Redesigning a nanobody against a bacterial amino acid transporter subunit

Let's begin with the surface that our binder covers. It is a mostly helical patch, formed by two stretches of chain that lie apart in the sequence and meet in the fold. Acidic side chains and arginines share the patch with a tyrosine and a few aliphatic residues. It belongs to our target, the ATP-binding subunit of a bacterial leucine/isoleucine/valine transporter.

Here is the target sequence: MADNVDALLSVQGVTVRFGGIVALDGVSFDVSRGDVCGLIGPNGAGKTTLFNCLSRLYQYQAGDILFEGRSITAMPTHQVAAIGMGRTFQNLAMFRTMPVRENVMVGAHSRSSAGFVASALRLPSVSSEEKRLRRRADEILDYLALTAFADRLVGDLPFATQKRVELGRALAADPKLLLLDEPAAGLNHEELDDLARLIRDIRDRLGMTVLLVEHHMSLVMNVSDHIVALNFGKKIAEGTPAEIQNHPDVIEAYLGAPA

And here is the starting binder, a nanobody of 124 residues: EVQLVESGGGVVQPGGSLRLSCAASGFTFSSYRMEWVRQAPGKGPEWVSSIYSGGTLILYADSVKGRFTISRDNSKNTLYLQMNSLRPEDTALYYCARGGKYYDPGDPLNFDYSSQGTLVTVSS

Modelled complex:
Amino acid sequence: MADNVDALLSVQGVTVRFGGIVALDGVSFDVSRGDVCGLIGPNGAGKTTLFNCLSRLYQYQAGDILFEGRSITAMPTHQVAAIGMGRTFQNLAMFRTMPVRENVMVGAHSRSSAGFVASALRLPSVSSEEKRLRRRADEILDYLALTAFADRLVGDLPFATQKRVELGRALAADPKLLLLDEPAAGLNHEELDDLARLIRDIRDRLGMTVLLVEHHMSLVMNVSDHIVALNFGKKIAEGTPAEIQNHPDVIEAYLGAPA
Amino acid sequence: EVQLVESGGGVVQPGGSLRLSCAASGFTFSSYRMEWVRQAPGKGPEWVSSIYSGGTLILYADSVKGRFTISRDNSKNTLYLQMNSLRPEDTALYYCARGGKYYDPGDPLNFDYSSQGTLVTVSS
């Protein structure tokens, strides 16, 4: 980062150890405002560890992460959303039994002035806050072409539609940086093309910055302005899609990886 | 009867500012995505900005990002476009438009009613 004033996110020499295993080893890269940045690598390369550091679910033992020039090292998980980082959580399956609108409202709640204490006390502003969250959710549903599904349970929807609801939950928080964790997983070719168009629209017309983690390169090559490749916890390459597509070290990392 | 009546156009020097307004009637304004579209002399229409029904989800064309600000006041059924740092290439007839029932990110000109247009001329 040091002198990159355009960086929305700057990862600086981040090292993570779990006992004797080095999960990240001095990883550095920046994400510029308005970019789609892809984070790629084979399974076990450190992508999820890095995302969990960004979400403050994991501590790192060395280095720093700056968001808008401010270190997030001391920030708890809930404060990360408040400063403008919105993440999709692939490990959260509890929303399948919840209607679509309510799913998206949950995402908007992290930006609520009512907070935990006000909600627990049932202050009068909680009712007007709920109307505001519902209105926000309805806008997101309209944008994502989900309005017709608003009262349906998410688990009853086609898988690609469920993934779009997950994206809506993250968008509802009005993030400055949208963190997408393997958004292409389980999608067919047509659904991938739809997702690519949507990610480009989020960057181009909503003006968001996007960092996405993918194992497979097809979506990343289609939507990314900049790509960072990891292997065994280290950055092995960085550049445009064209530069990464034919990068010998990236090819070697994927050829040597388990299926 | 859907009516969209805009105002605020005029002549301004480069670097100047204008604020366009669009008064809506004949429909439930608060339920619709609203848009600004412009058409420069001799060119086709160009989408400028969209604002969703609640006023918090907003999209801009790259050509105006950072210089133009769309807003709405649902209590007054009015759509606004604040245009700052105007350039000669912003010279166009500006239309407010009501968004179509379904949004398509691949087709930003998806609207079902538009105003007559107000001329904005940026020249020294």

None of these nanobodies has been made or assayed, so every structure and every effect on binding is a prediction. Numbering runs sequentially along each chain and follows no antibody scheme. Conveniently, all the target residues we meet are numbered 135 or higher.

In the starting model, the binder's G54 to L57 segment gathers around the target's E139 and hydrogen bonds to it through the backbone. The binder's Y52, L57 and Y103 lie against the target's Y143, while W47, L59, Y60 and Y103 engage the target's R205. Each trial mutates the best design so far, which we call the current lead, and is judged against it.

We start with G54S, and it is predicted to be deleterious. The binder's glycine uses its backbone to hydrogen bond to the target's E139. With serine there, the model cannot place the nanobody reliably, so we have no new contacts to inspect. Glycine can adopt backbone angles that other residues find costly, and this turn may need that freedom. We keep the starting design.

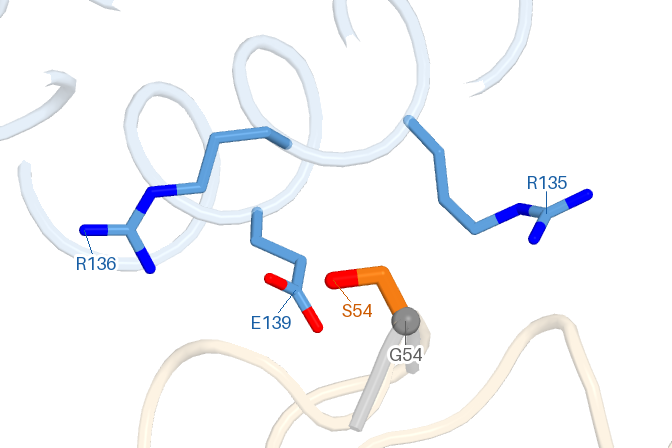
G54S near the target's R135, R136 and E139, with the old side chain in gray, the new one in orange and target residues in blue. Each close-up shows one of several predicted models, with close polar atoms joined by dashes; some don't hold up in repeat predictions, and the text doesn't count them.

Next comes L59Y, which scores below the current lead. The binder's leucine rests against the target's R205 and L206, a sensible match because arginine has a hydrocarbon stem beneath its charged tip. The tyrosine variant has no dependable binding geometry. Perhaps a larger, rigid ring with a polar end does not fit that space, and the leucine stays.

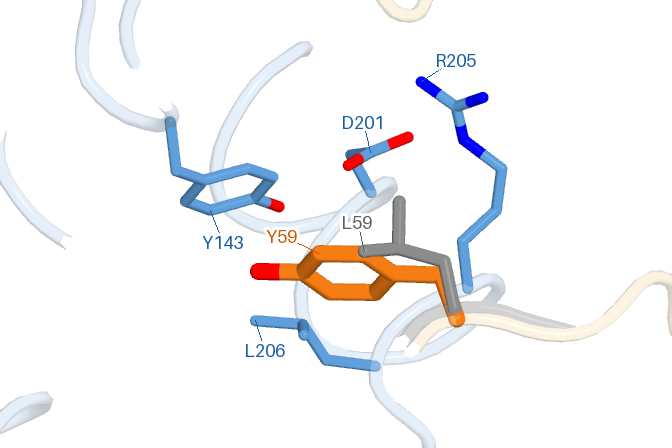
L59Y among the target's Y143, D201, R205 and L206.

P108G is predicted to be neutral. The binder's proline only grazes the target's R205, and glycine makes no lasting contact. Elsewhere, L57 loses touch with the target's I140 and L206, and Y103 with the target's Y143. Those losses carry no apparent cost, but with nothing gained the mutation is left behind.

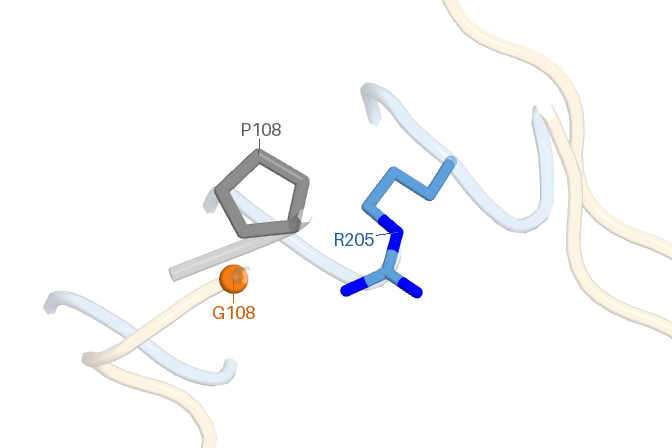
P108G beside the target's R205.

With G54K, the nanobody is less likely to bind, by the model. Where glycine offers its backbone to the target's E139, the lysine variant gives no trustworthy complex. You might expect a positive charge to be welcome beside a glutamate. Since serine also does poorly, though, the likelier issue is that this turn has trouble accommodating a side chain.

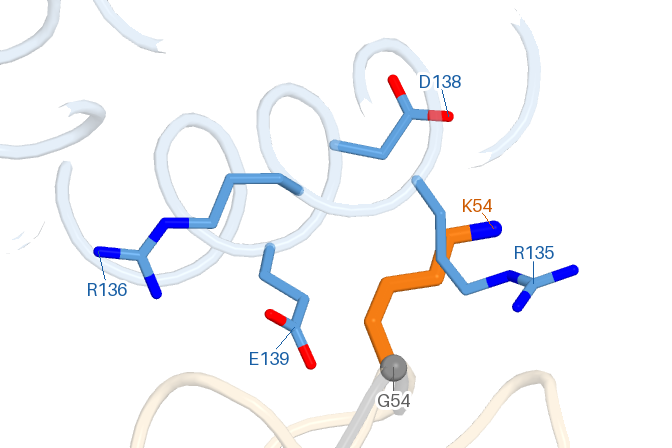
G54K with the target's R135, R136, D138 and E139.

Now take Y103H, which is expected to help. The binder's tyrosine lies against the target's Y143 and R205 and hydrogen bonds to D201 and R205. Histidine takes different partners, bonding to both the side chain and the backbone of the target's D142 and touching A145. The binder's P105 shifts too, leaving the target's D201 for L144, A145 and R164, while L57 gives up I140 and L206.

So the effect reaches well beyond one side chain. A compact ring that can donate hydrogen bonds suits an aspartate, which may be what favors this arrangement. The Y103H design becomes the current lead.

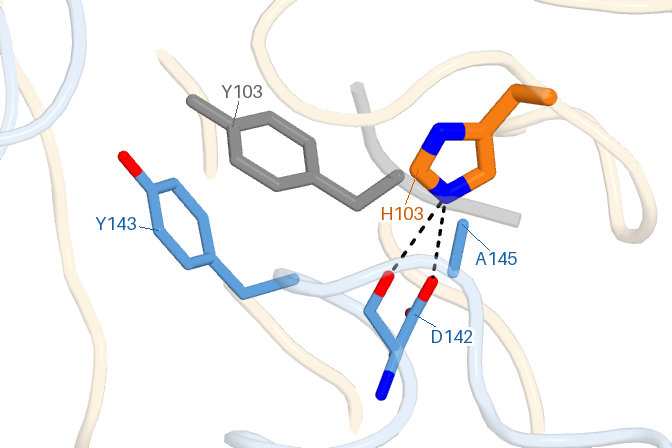
Y103H with the target's D142, Y143 and A145.

On that background we try R33L, and it scores far below the current lead. The binder's R33 lies against the target's D142 and forms a salt bridge with it. Leucine is shorter and uncharged, and the model finds no convincing way to dock the variant. The natural inference is that D142 needs a positive partner when the nanobody covers it.

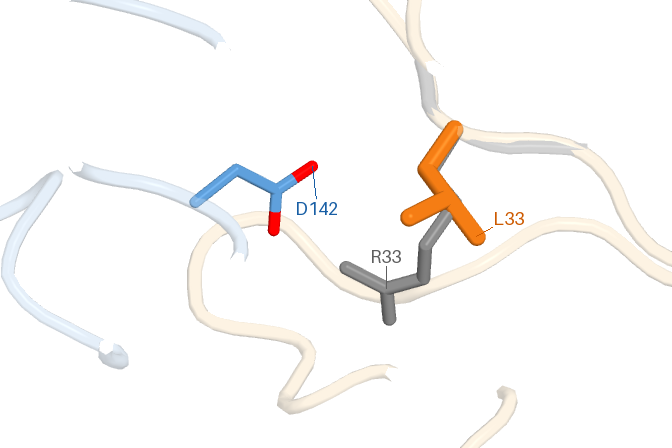
R33L opposite the target's D142.

T56S and Y102M arrive together, and the pair is predicted to be strongly deleterious. In the current lead, T56 hydrogen bonds to the target's E139 through both side chain and backbone, and Y102 leans on the target's A148. The variant's placement is too uncertain to read. Serine keeps the hydroxyl but lacks the branching that may steady the turn, while methionine replaces a rigid ring with a flexible chain. Either change, or both, could be responsible.

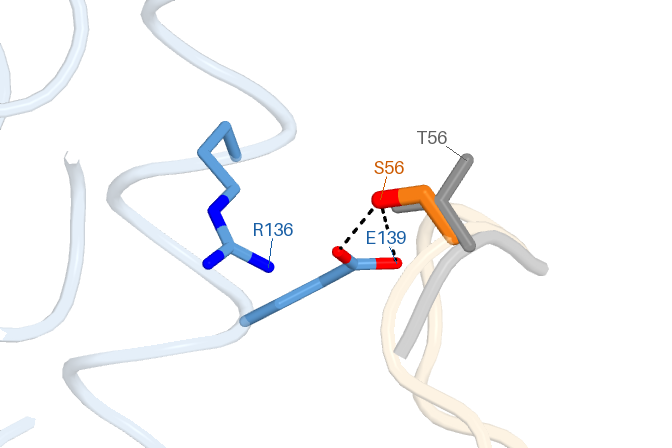
T56S near the target's R136 and E139.

G54K comes up again, now alongside H103, and it is expected to hurt badly. As before, the binder's glycine has a backbone hydrogen bond to the target's E139, and the lysine version settles into no credible complex. Seeing this on two backgrounds strengthens the case that the turn itself prefers glycine.

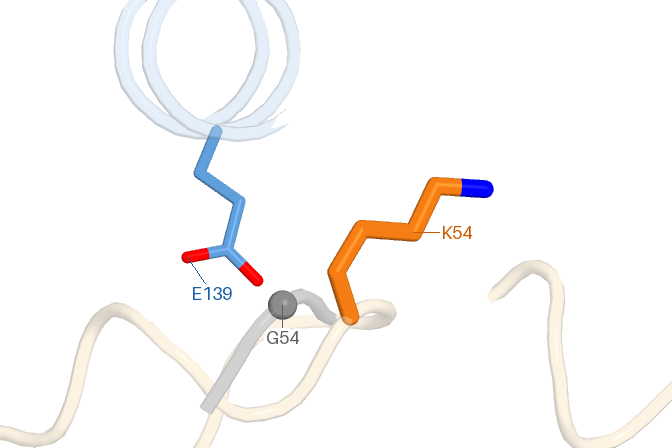
G54K beside the target's E139.

The next trial combines H103Y with N110L and scores below the current lead. It removes the histidine that bonds to the target's D142 and touches A145, along with a binder asparagine that has no regular partner on the target. The model leaves the variant's position unresolved. The drop is consistent with undoing the earlier gain, but N110L might also disturb the binder's own loop, and we cannot separate the two.

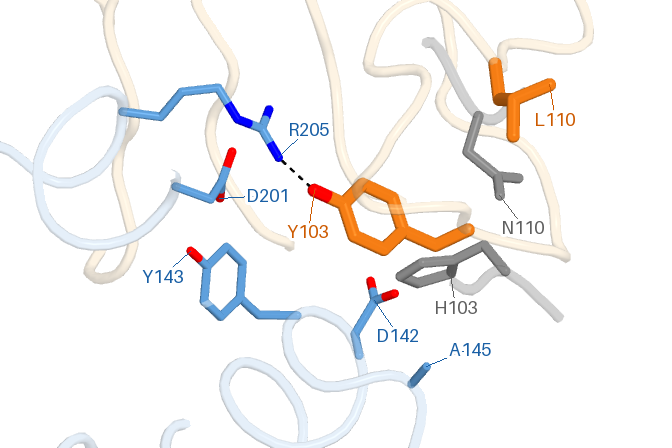
H103Y and N110L with the target's D142, Y143, A145, D201 and R205.

Y52F makes the nanobody more likely to bind, by the model. Phenylalanine sits against the same target residues as tyrosine, namely E139, D142 and Y143. The contacts change elsewhere. The backbone of the binder's H103 now hydrogen bonds to the target's D142, including a backbone-to-backbone link. Y102 takes over from H103 against the target's A145, and P105 leaves the target's L144.

One reading is that the ring does the useful work at position 52, and that dropping its hydroxyl lets the neighboring loop settle more comfortably. We carry Y52F forward together with Y103H.

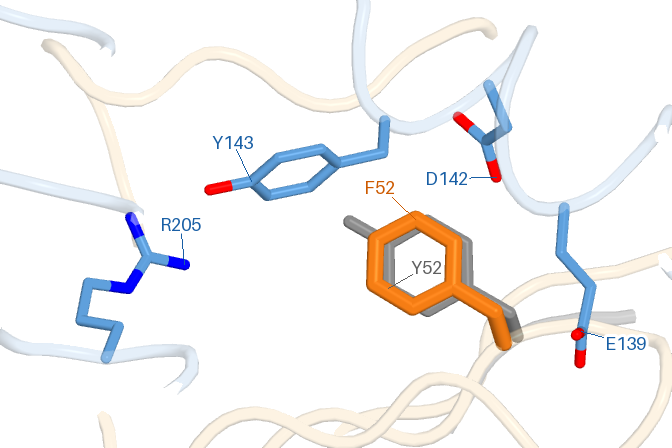
Y52F among the target's E139, D142, Y143 and R205.

Now we pair Y102N with H103Y, and the combination is predicted to be beneficial. The binder's N102 preserves the contact with the target's A145 and adds a hydrogen bond to T147, a natural job for a small amide. At position 103, tyrosine retains the backbone bonds to the target's D142, the packing against Y143 and the hydrogen bond to R205. It loses histidine's bond to the Y143 backbone, but reaches the target's D201, touching it and hydrogen bonding to it. The backbone of the binder's P105 also gains a bond to R205.

Notice that tyrosine at 103 is on the losing side of our earlier comparisons. Its value may depend on its neighbors: with F52 and N102 present, it holds the target's D142 through its backbone while its side chain extends to D201. Neither mutation is tried alone on this background, so the credit belongs to the pair. The current lead now carries F52, N102 and the original Y103.

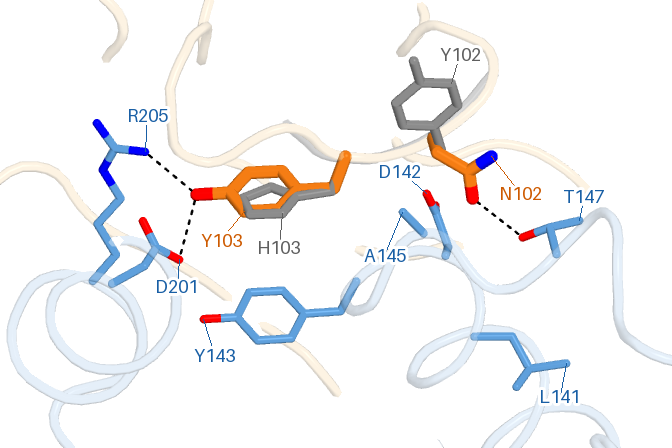
Y102N and H103Y with the target's L141, D142, Y143, A145, T147, D201 and R205.

L57V plus Y103I leaves the nanobody much less likely to bind, by the model. The binder's L57 nestles against the target's E139, I140, Y143 and L206, with its backbone bonded to E139, and Y103 links the target's D142 and Y143 to D201 and R205. No reliable complex emerges for the variant. Both replacements are shorter and branch close to the backbone, and isoleucine has no hydroxyl, so lost reach at either site is a plausible cause.

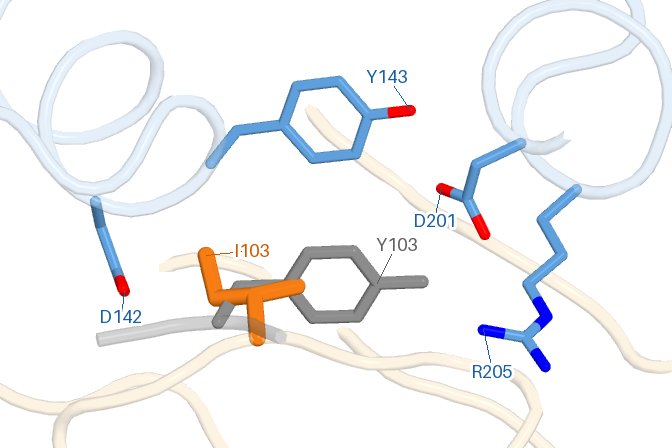
Y103I with the target's D142, Y143, D201 and R205.

S31D scores about level with the current lead. Neither serine nor aspartate at this binder position makes a persistent contact with the target, so the added charge probably sits too far away to matter. We stay with serine.

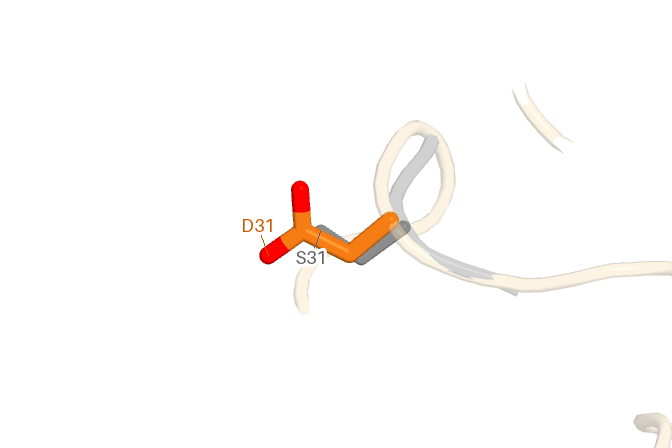
S31D, with no target residue near enough to be drawn.

Then we have Y103R, which is expected to hurt. The binder's arginine hydrogen bonds to the backbone of the target's Y143, but it gives up tyrosine's bonds to D142, D201 and R205 and the ring's packing. P105 also loses its hold on the target's D201 and R205, and L57 slips off I140. An arginine might look attractive near those aspartates, yet here it ends up close to the target's R205, where repulsion probably adds to the cost. Tyrosine remains.

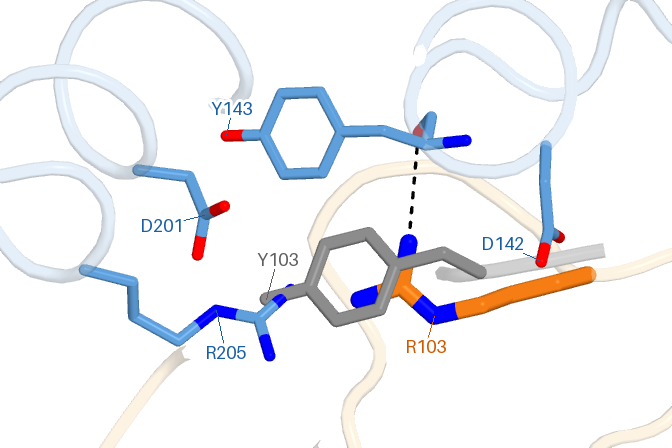
Y103R among the target's D142, Y143, D201 and R205.

L57K is predicted to be strongly deleterious. The binder's leucine covers the target's I140, Y143 and L206 while its backbone bonds to E139, and with lysine the model cannot settle on a bound arrangement. Despite the nearby glutamate, this side chain faces a largely nonpolar surface, where burying a charge is likely to be expensive.

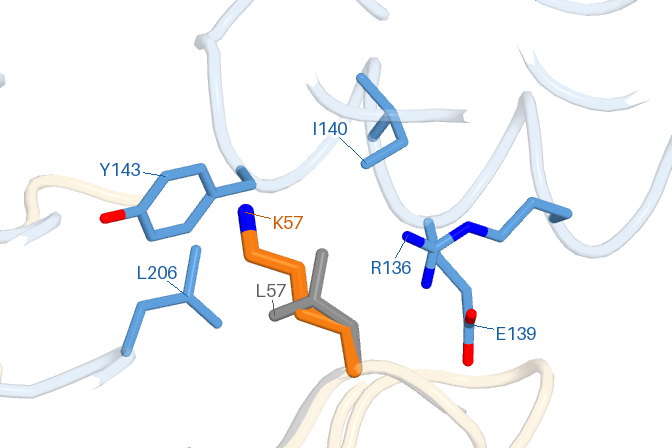
L57K with the target's R136, E139, I140, Y143 and L206.

That makes the design from the Y102N and H103Y trial the best overall. Because position 103 has returned to tyrosine, it differs from the start only by Y52F and Y102N. It scores far above the starting nanobody, although the model is only moderately sure of its interface.

Here is its sequence: EVQLVESGGGVVQPGGSLRLSCAASGFTFSSYRMEWVRQAPGKGPEWVSSIFSGGTLILYADSVKGRFTISRDNSKNTLYLQMNSLRPEDTALYYCARGGKNYDPGDPLNFDYSSQGTLVTVSS

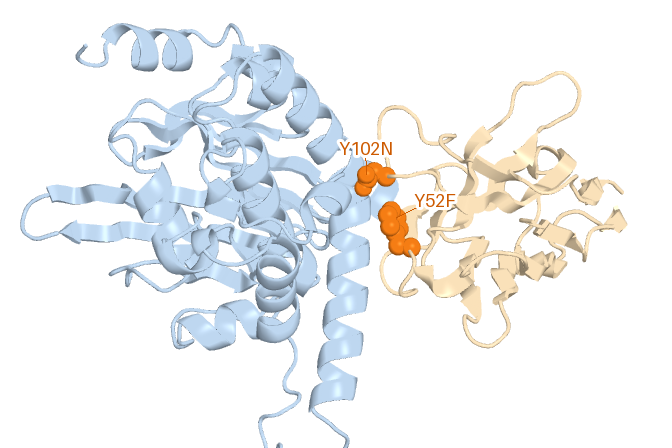
The whole final complex, with the target in pale blue, the binder in pale orange and the side chains changed by Y52F and Y102N as orange spheres.

So what does this target want from a binder? Around its E139, the predictions favor a turn that offers backbone hydrogen bonds from binder positions 54 to 57, with glycine at 54. Threonine at 56 adds side-chain bonds to the target's R136 and E139, though its contribution is never isolated. Opposite the target's D142, they favor the positive charge of R33. Across the target's Y143 and its neighbors they favor nonpolar side chains, with phenylalanine at 52 and leucines at 57 and 59.

In the binder's long loop, the preferred combination is a small polar asparagine at 102, facing the target's A145 and T147, and tyrosine at 103, spanning from D142 to D201 and R205. Histidine at 103 scores above tyrosine on the starting background, so think of that site as wanting a hydrogen-bonding ring chosen together with its neighbors. The binder's W47, Y60, K65 and P105 complete the modelled interface around the target's D201, D204 and R205, but no trial varies them. Positions 31 and 108 tolerate the changes tried.

Finally, the predictions argue against adding a side chain at 54, removing the charge at 33, or putting a bulky ring at 59. They also disfavor lysine at 57 and arginine at 103. An acidic neighbor on this target is not reason enough to add a positive charge, so look first at what the side chain itself would touch.